# Designing a minibinder against the YitH acetyltransferase domain

The target is a YitH acetyltransferase (GNAT) domain-containing protein from Cyanobacteriota.

Target sequence: MLSETHYSLRSRQDGQYLVARLRKGETETPAQYILLFKESYDALSYLNAHARDLANNFAVETLSGTQLKSLMQRWGFQGIGLVTEPLEPRVQFLVYERGFNL

Starting binder sequence: LKIINKYMVKSFLVIAKNEKEYDKKVKEVLKEVEKLSKEAGEKIGAYFTPIGKYNSIIHAVRN

The two are predicted to dock like this:
Amino acid sequence: MLSETHYSLRSRQDGQYLVARLRKGETETPAQYILLFKESYDALSYLNAHARDLANNFAVETLSGTQLKSLMQRWGFQGIGLVTEPLEPRVQFLVYERGFNL
Amino acid sequence: LKIINKYMVKSFLVIAKNEKEYDKKVKEVLKEVEKLSKEAGEKIGAYFTPIGKYNSIIHAVRN
């Protein structure tokens, strides 16, 4: 699963990755999960279904398993939100234990 | 790496011009999420996908 190439969405405006932020309270820093897609057209479908007029603000970026591991360490994501169905949407969260062993 | 499966219930798009409008719209969405939780008889939470400074997708999710 994580060894396969996936697709992410990255803002053309500020270079940030599209994430899921899970809030527990107003004062807590939200846990962030990078959104990943199996196919590039899934990423585009997600944008068109949920953020229609803003789709042009994002670029689809490929991430290998190695690139993803490096990214997780550098950006401090708590895990991955694998979008298995972009229209509903359906997201499988893989919670990554932050650690040196990455 | 732990796998936690969450079922999406509904998605909301928030587009706002300023922080005041954004906060108002977010509050309205979170009230709707609470209504969904009451109707379902179980806890339905929300998570945010930021797509701009005052723009977010809010996903209602069942645990």
């Amino acid at each position: 699963m994580l060894s396969e190439t996936h697709y992410s969405l990255r803002s053309r405006q500020d270079g940030q990755y599209l994430v899921a932020r899970l809030r527990k309270g107003e004062t807590e820093t939200p846990a962030q999960y990078i959104l990943l897609f199996k196919e590039s057209y899934d990423a585009l479908s997600y944008l068109n279904a949920h953020a229609r007029d803003l789709a042009n603000n994002f670029a689809v970026e490929t991430l290998s398993g190695t690139q993803l591991k490096s990214l997780m360490q550098r950006w401090g994501f708590q895990g991955i939100g694998l979008v298995t169905e972009p229209l509903e949407p359906r997201v499988q969260f893989l919670v990554y234990e932050r650690g040196f062993n990455l | 790496l732990k796998i936690i499966n969450k079922y999406m219930v509904k998605s909301f798009l928030v587009i706002a011009k300023n922080e005041k409008e954004y906060d108002k719209k977010v509050k309205e969405v979170l009230k709707e999420v609470e209504k969904l939780s009451k109707e379902a008889g179980e806890k339905i939470g929300a998570y945010f996908t930021p797509i701009g400074k005052y723009n977010s997708i809010i996903h209602a999710v069942r645990n």

All structures and binding outcomes described here are computed predictions, not laboratory measurements.

## 1. Ile51Trp

Problem: Ile51, in the binder's third strand, rests against the target's Leu54 and Phe58. What does Ile51Trp do?

Solution: It is predicted to diminish binding, so the starting design remains the incumbent, the best so far. No reliable binding arrangement emerges. Tryptophan's double ring may be too bulky for this hydrophobic patch.

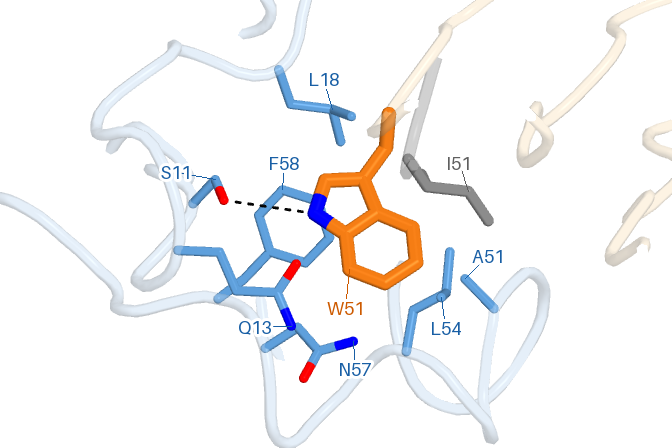
Ile51Trp, with the old side chain in gray, the new one in orange, and target residues including Leu18, Leu54 and Phe58 in blue. Here and below, any dashes link polar atoms that lie close in one sampled model; some don't hold up in repeat predictions, and the text doesn't count them.

## 2. Met8Pro and Thr49Tyr

Problem: Met8, in the binder's second strand, touches target Pro89 and Val91. Thr49, in its third, touches target Leu18 and hydrogen-bonds to the backbone of Val19. How do Met8Pro and Thr49Tyr fare together?

Solution: Predicted affinity is lower, and neither change is kept. The candidate cannot be placed on the target with confidence. Tyrosine could crowd the interface, but this pair cannot show which change is responsible.

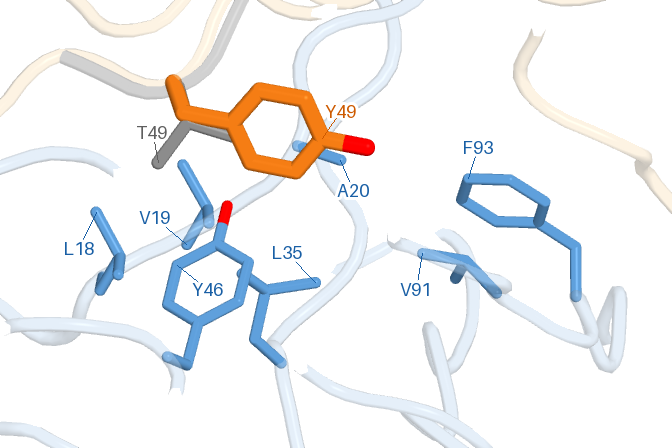
Thr49Tyr near target Leu18, Val19, Ala20 and Leu35.

## 3. Leu1Lys and Lys2Ile

Problem: At the binder's N-terminus, Leu1 lies against target Leu94 and Tyr96, while binder Lys2 shares a backbone hydrogen bond with target Val95. What follows from Leu1Lys with Lys2Ile?

Solution: This candidate is expected to be a far weaker binder and is dropped. Its position on the target is uncertain. Putting a charge on a hydrophobic contact is a plausible cost, though either change could contribute.

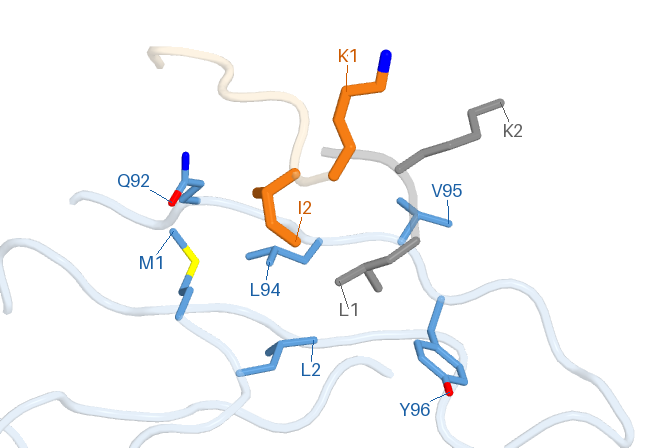
Leu1Lys and Lys2Ile, overlaid on the incumbent's pose, near target Leu94, Val95 and Tyr96.

## 4. Thr49Val

Problem: Binder Thr49 contacts target Leu18 and hydrogen-bonds to the Val19 backbone. What happens when Thr49Val replaces its hydroxyl with a methyl group?

Solution: Predicted affinity is much higher, and this candidate becomes the incumbent. Val49 nestles among target Leu18, Ala20 and Leu35, while binder Met8 loses contact with target Pro89. Valine is about the size of threonine, so the likely gain is a better match to nonpolar surroundings, outweighing the lost hydrogen bond.

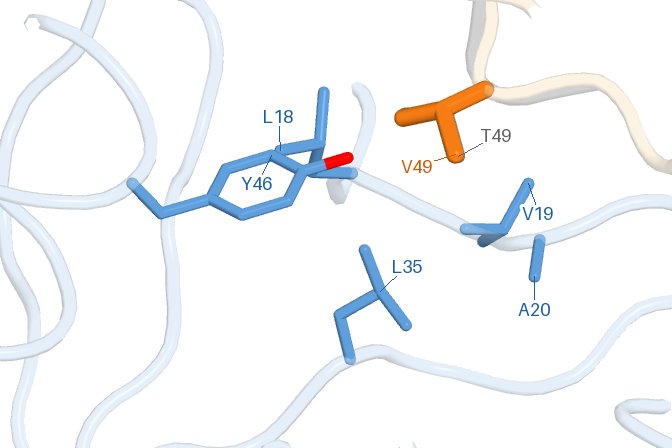
Thr49Val among target Leu18, Ala20 and Leu35.

## 5. Ile51Pro and His59Val

Problem: Binder Ile51 touches target Leu54 and Phe58. His59, in the binder's fourth strand, hydrogen-bonds to target Tyr46 and lies against it, His50 and Pro89. What do Ile51Pro and His59Val do?

Solution: The predicted effect is strongly negative, and the incumbent stands. There is no dependable complex to inspect. Proline may distort the strand here, and valine cannot form histidine's side-chain hydrogen bond, but their effects are not separated.

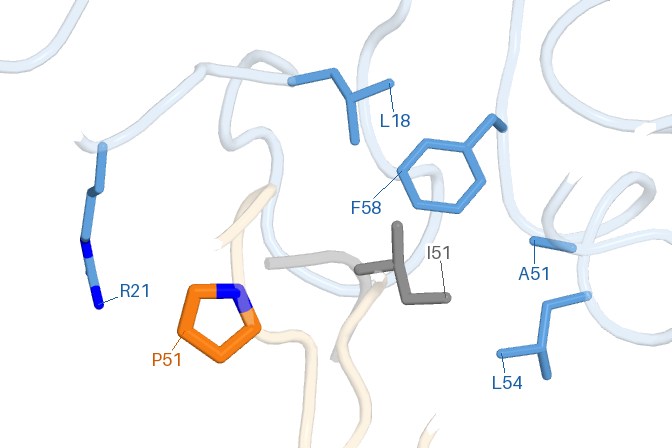
Ile51Pro, overlaid on the incumbent's pose, near target Leu54 and Phe58.

## 6. Leu13Asp and Tyr47Arg

Problem: Leu13, in the binder's second strand, only grazes target His50 and Ala51. Tyr47, in its third, covers target Ala20, Leu22 and Phe93. How does adding charges through Leu13Asp and Tyr47Arg work out?

Solution: The pair is predicted to diminish binding and is set aside. Asp13 hydrogen-bonds to target His50, and Arg47 touches target Leu22, Tyr33 and Phe93. The binder shifts, and its Ile4 loses a backbone hydrogen bond to target Phe93. The new contacts may not repay this disturbed strand pairing.

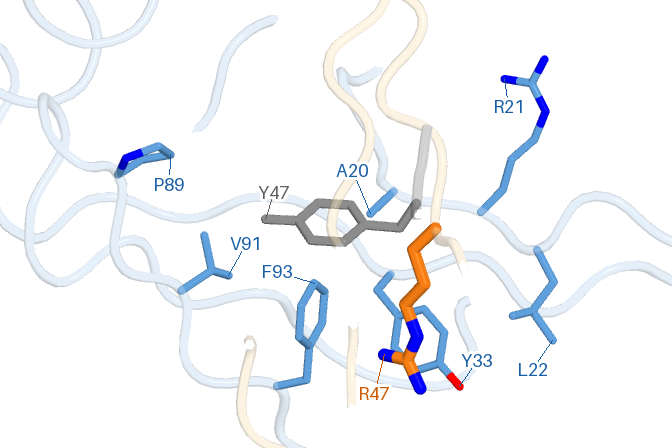
Tyr47Arg near target Ala20, Leu22, Tyr33 and Phe93.

## 7. Ile51Leu

Problem: Binder Ile51 sits on target Leu54 and Phe58. Does moving its side-chain branch with Ile51Leu matter?

Solution: Predicted affinity is about the same, so isoleucine stays. Leu51 keeps both contacts and also reaches target Leu18 and Ala51. The patch seems to accept either medium-sized aliphatic residue, and extra contacts need not bring a gain.

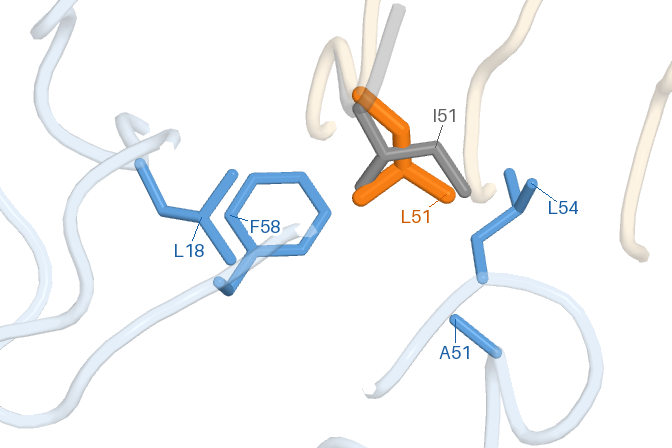
Ile51Leu with target Leu18, Ala51, Leu54 and Phe58.

## 8. Tyr47Glu

Problem: Binder Tyr47 lies across target Ala20, Leu22 and Phe93. What is the effect of Tyr47Glu alone?

Solution: Predicted affinity is far lower, and tyrosine is retained. Of those partners, Glu47 keeps only Phe93. A short, charged side chain probably covers this hydrophobic surface poorly and is costly to remove from water. That reading also fits the candidate carrying a charged arginine here.

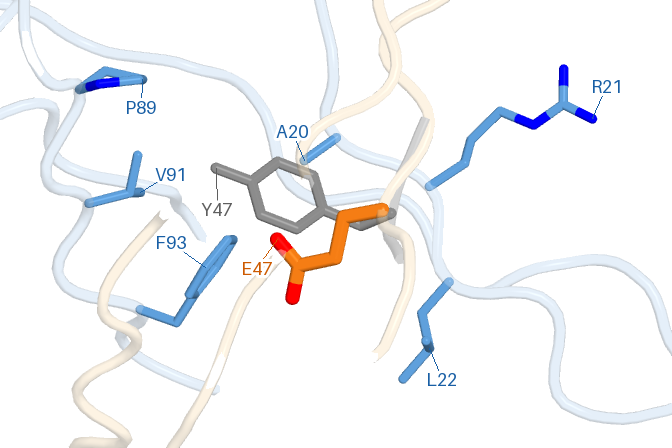
Tyr47Glu beside target Ala20, Leu22 and Phe93.

## 9. Tyr7Glu and Pro50Leu

Problem: Tyr7, in the binder's second strand, brushes target Arg90, and Pro50, in its third, touches target Arg21. What comes of Tyr7Glu with Pro50Leu?

Solution: The pair is predicted to boost binding, and both changes enter the incumbent. Glu7 has no consistent target partner, while Leu50 touches target Val19 and forms a backbone hydrogen bond with it. Replacing proline frees a backbone NH, which may extend strand pairing with the target, although neither change is tested alone.

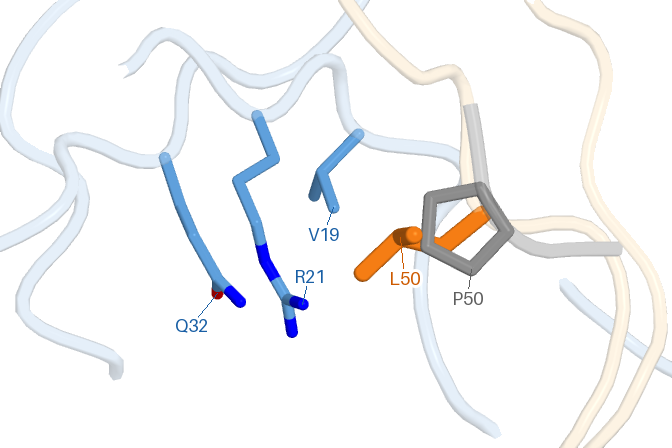
Pro50Leu with target Val19, Arg21 and Gln32.

## 10. Met8Pro

Problem: Binder Met8 now touches Glu88 and Pro89 in a target loop. How does Met8Pro fare on its own?

Solution: The predicted effect is positive, and the change is carried forward. Pro8 contacts target Glu88, Pro89 and Arg90, and binder Glu7 gains a salt bridge to Arg90. Proline's rigid ring may hold the backbone in a shape that suits the loop. This points to Thr49Tyr as the trouble in candidate 2, though the surrounding sequence differs.

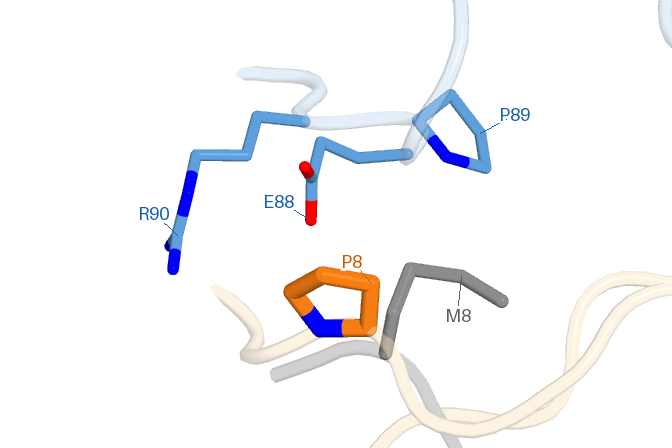
Met8Pro beside target Glu88, Pro89 and Arg90.

## 11. Glu7Arg

Problem: Binder Glu7 forms a salt bridge with target Arg90. What happens when Glu7Arg reverses its charge?

Solution: The predicted effect is neutral, and the incumbent is unchanged. Arg7 makes only glancing contact with Arg90. The salt bridge apparently adds little, perhaps because water competes for both charges.

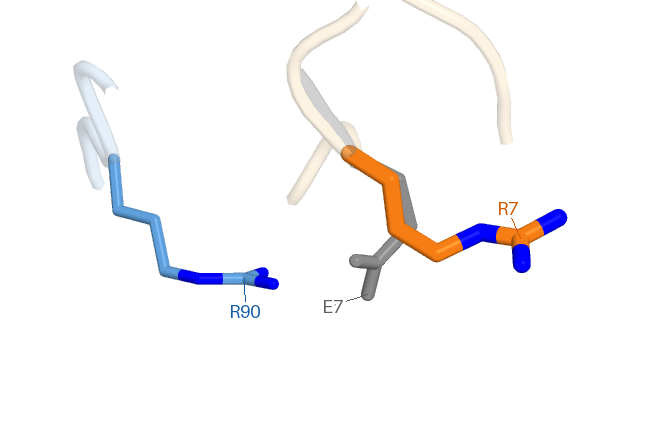
Glu7Arg near target Arg90.

## 12. Val49Leu and His59Leu

Problem: Binder Val49 sits among target Leu18, Ala20 and Leu35. Binder His59 hydrogen-bonds to target Tyr46 and also touches His50 and Pro89. What do Val49Leu and His59Leu do together?

Solution: A much weaker binder is expected, so both changes are discarded. The prediction offers no trustworthy placement. Leucine may be too long at position 49 and lacks a polar group at 59, and either could account for the loss.

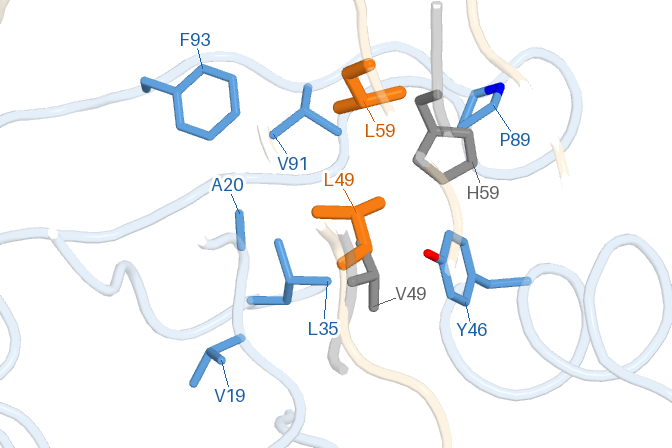
Val49Leu and His59Leu near target Ala20, Leu35, Tyr46 and Pro89.

## 13. Val49Trp

Problem: Binder Val49 faces the nonpolar target residues Leu18, Ala20 and Leu35. How does the larger hydrophobic surface of Val49Trp fare?

Solution: It is predicted to diminish binding sharply, and valine stays. How this candidate would dock is unclear. Taken with the tyrosine and leucine candidates, it suggests a tight site with room for only a small side chain.

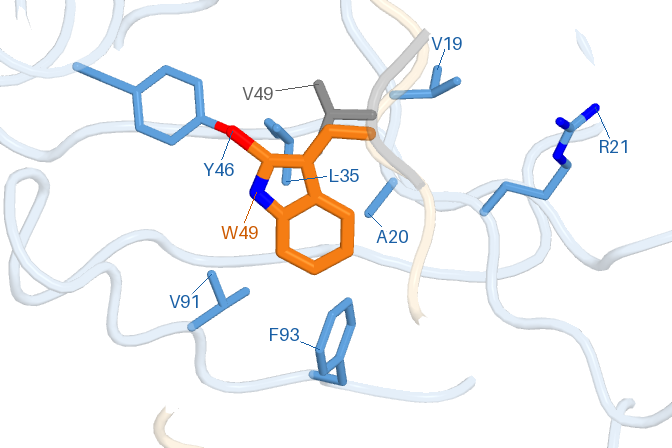
Val49Trp near target Ala20, Leu35, Tyr46 and Phe93.

## 14. Pro8Ile

Problem: Binder Pro8 meets target Glu88, Pro89 and Arg90. What does Pro8Ile do?

Solution: Predicted affinity is much lower, so proline is kept. Ile8 still touches Glu88 and Pro89, but its Arg90 contact and the salt bridge from binder Glu7 are gone. Since that bridge seems dispensable, the contacts hardly explain so large a drop. Isoleucine may favor a backbone shape that suits this spot poorly.

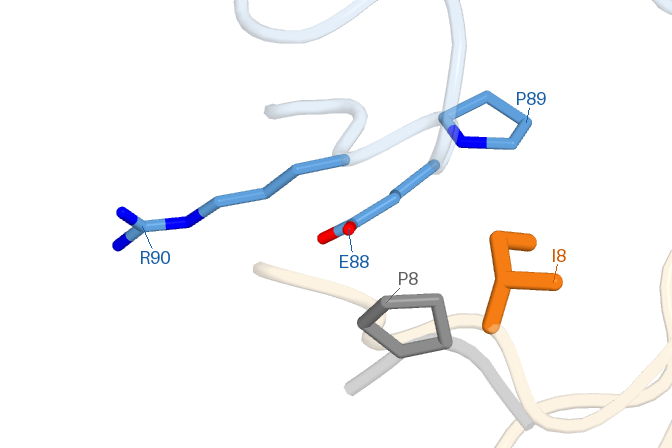
Pro8Ile beside target Glu88, Pro89 and Arg90.

## 15. Leu13Gly and Ile15Tyr

Problem: In the binder's second strand, Leu13 touches target Ala51 and Ile15 touches target Leu54. What results from Leu13Gly with Ile15Tyr?

Solution: The candidate is expected to bind about as well as the incumbent, which stays. Gly13 makes no lasting target contact, while Tyr15 still meets Leu54. These positions may be tolerant, although opposing effects could also cancel.

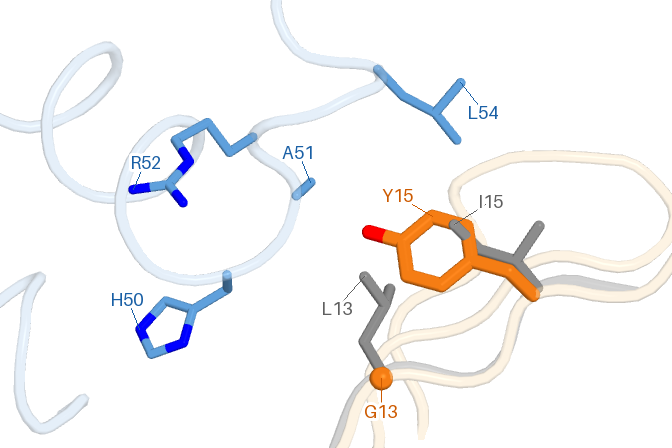
Leu13Gly and Ile15Tyr near target His50, Ala51 and Leu54.

## 16. Phe48Tyr and Ile57Asn

Problem: Phe48, in the binder's third strand, shares a backbone hydrogen bond with target Arg21. Ile57, in its fourth, rests on target Tyr46, His50 and Ala51. How do Phe48Tyr and Ile57Asn fare?

Solution: The predicted effect is negative, and neither is adopted. Tyr48 preserves the backbone bond. Asn57 touches target His50 and hydrogen-bonds to its backbone, but loses Tyr46 and Ala51. Reduced hydrophobic packing is a likely cause, though the pair does not isolate it.

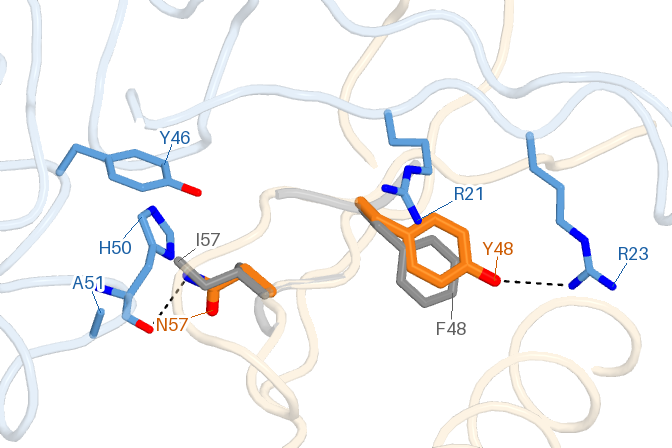
Phe48Tyr and Ile57Asn with target Arg21, Tyr46, His50 and Ala51.

## 17. Ile4Phe

Problem: Ile4, in the binder's first strand, pairs through its backbone with target Phe93 and touches Val95. What does Ile4Phe bring?

Solution: Predicted affinity is essentially unchanged, and isoleucine remains. Phe4 keeps those interactions and adds packing with target Leu22, Tyr33 and Phe93, while binder Ile3 loses target Leu94. The backbone bond, which both residues make, may matter more than side-chain size.

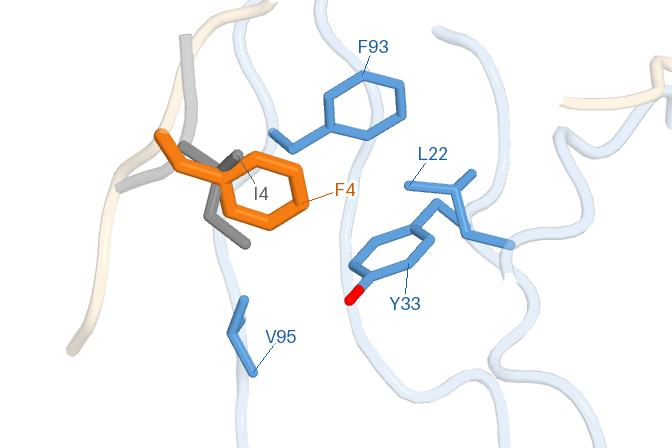
Ile4Phe among target Leu22, Tyr33, Phe93 and Val95.

## 18. Glu7Lys and Asn55Asp

Problem: Binder Glu7 pairs with the charge of target Arg90, and Asn55, in the binder's fourth strand, touches target Leu54. What follows from Glu7Lys with Asn55Asp?

Solution: Binding is predicted to stay about level, so the incumbent holds. Lys7 only skims Arg90, and Asp55 keeps the Leu54 contact. As with Glu7Arg, the charge at position 7 appears to matter little.

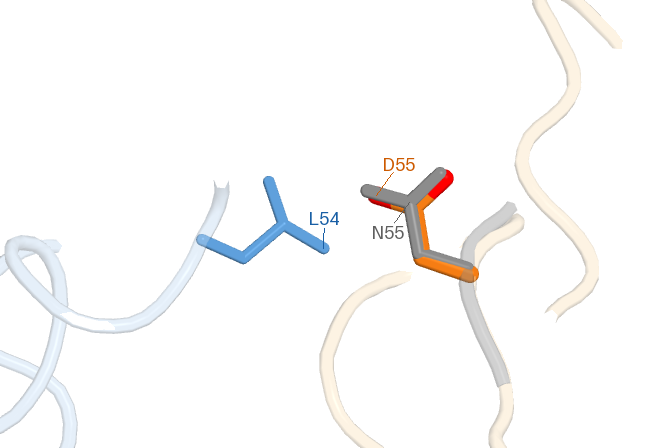
Asn55Asp beside target Leu54.

## 19. His59Met

Problem: Binder His59 hydrogen-bonds to target Tyr46 and fits against it, His50 and Pro89. What does His59Met do alone?

Solution: This candidate is expected to be a weaker binder, and histidine stays. Met59 retains only Pro89, and binder Pro8 loses target Arg90. Histidine's polar ring probably supplies both shape and hydrogen bonding, consistent with the candidates carrying valine or leucine here.

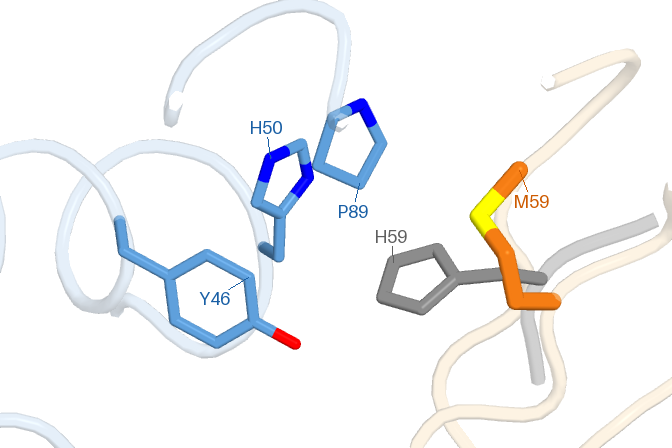
His59Met with target Tyr46, His50 and Pro89.

## The overall best design

Candidate 10 is the best of the series. It carries Tyr7Glu, Met8Pro, Thr49Val and Pro50Leu, and its predicted affinity is far higher than that of the starting design.

Final sequence: LKIINKEPVKSFLVIAKNEKEYDKKVKEVLKEVEKLSKEAGEKIGAYFVLIGKYNSIIHAVRN

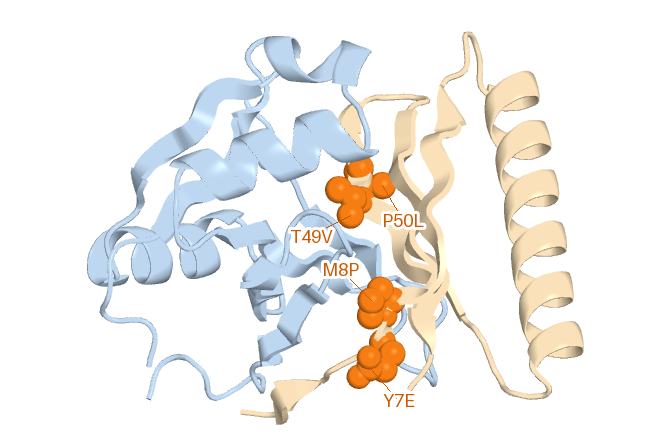
The whole final complex, with the target in pale blue, the binder in pale orange, and side chains that differ from the start as orange spheres.

## What this target wants from a binder

The predictions favor backbone pairing along two target strands: binder Lys2 and Ile4 with target Val95 and Phe93, and binder Phe48 and Leu50 with target Arg21 and Val19. Position 50 seems best served by a residue with a free backbone NH.

Around this pairing, they favor closely fitted side chains on the binder. These are a small, nonpolar valine at 49, tyrosine at 47 over target Ala20, Leu22 and Phe93, and isoleucine or leucine at 51 against target Leu54 and Phe58. Proline is preferred at 8, beside target Pro89, and histidine at 59, bonded to target Tyr46. Paired changes suggest, less firmly, keeping binder positions 1 and 57 hydrophobic.

The predictions disfavor bulky residues at binder positions 49 and 51, charge at 47, isoleucine at 8, and nonpolar replacements for His59. They are largely indifferent to the charge at 7 and to a larger hydrophobic side chain at 4.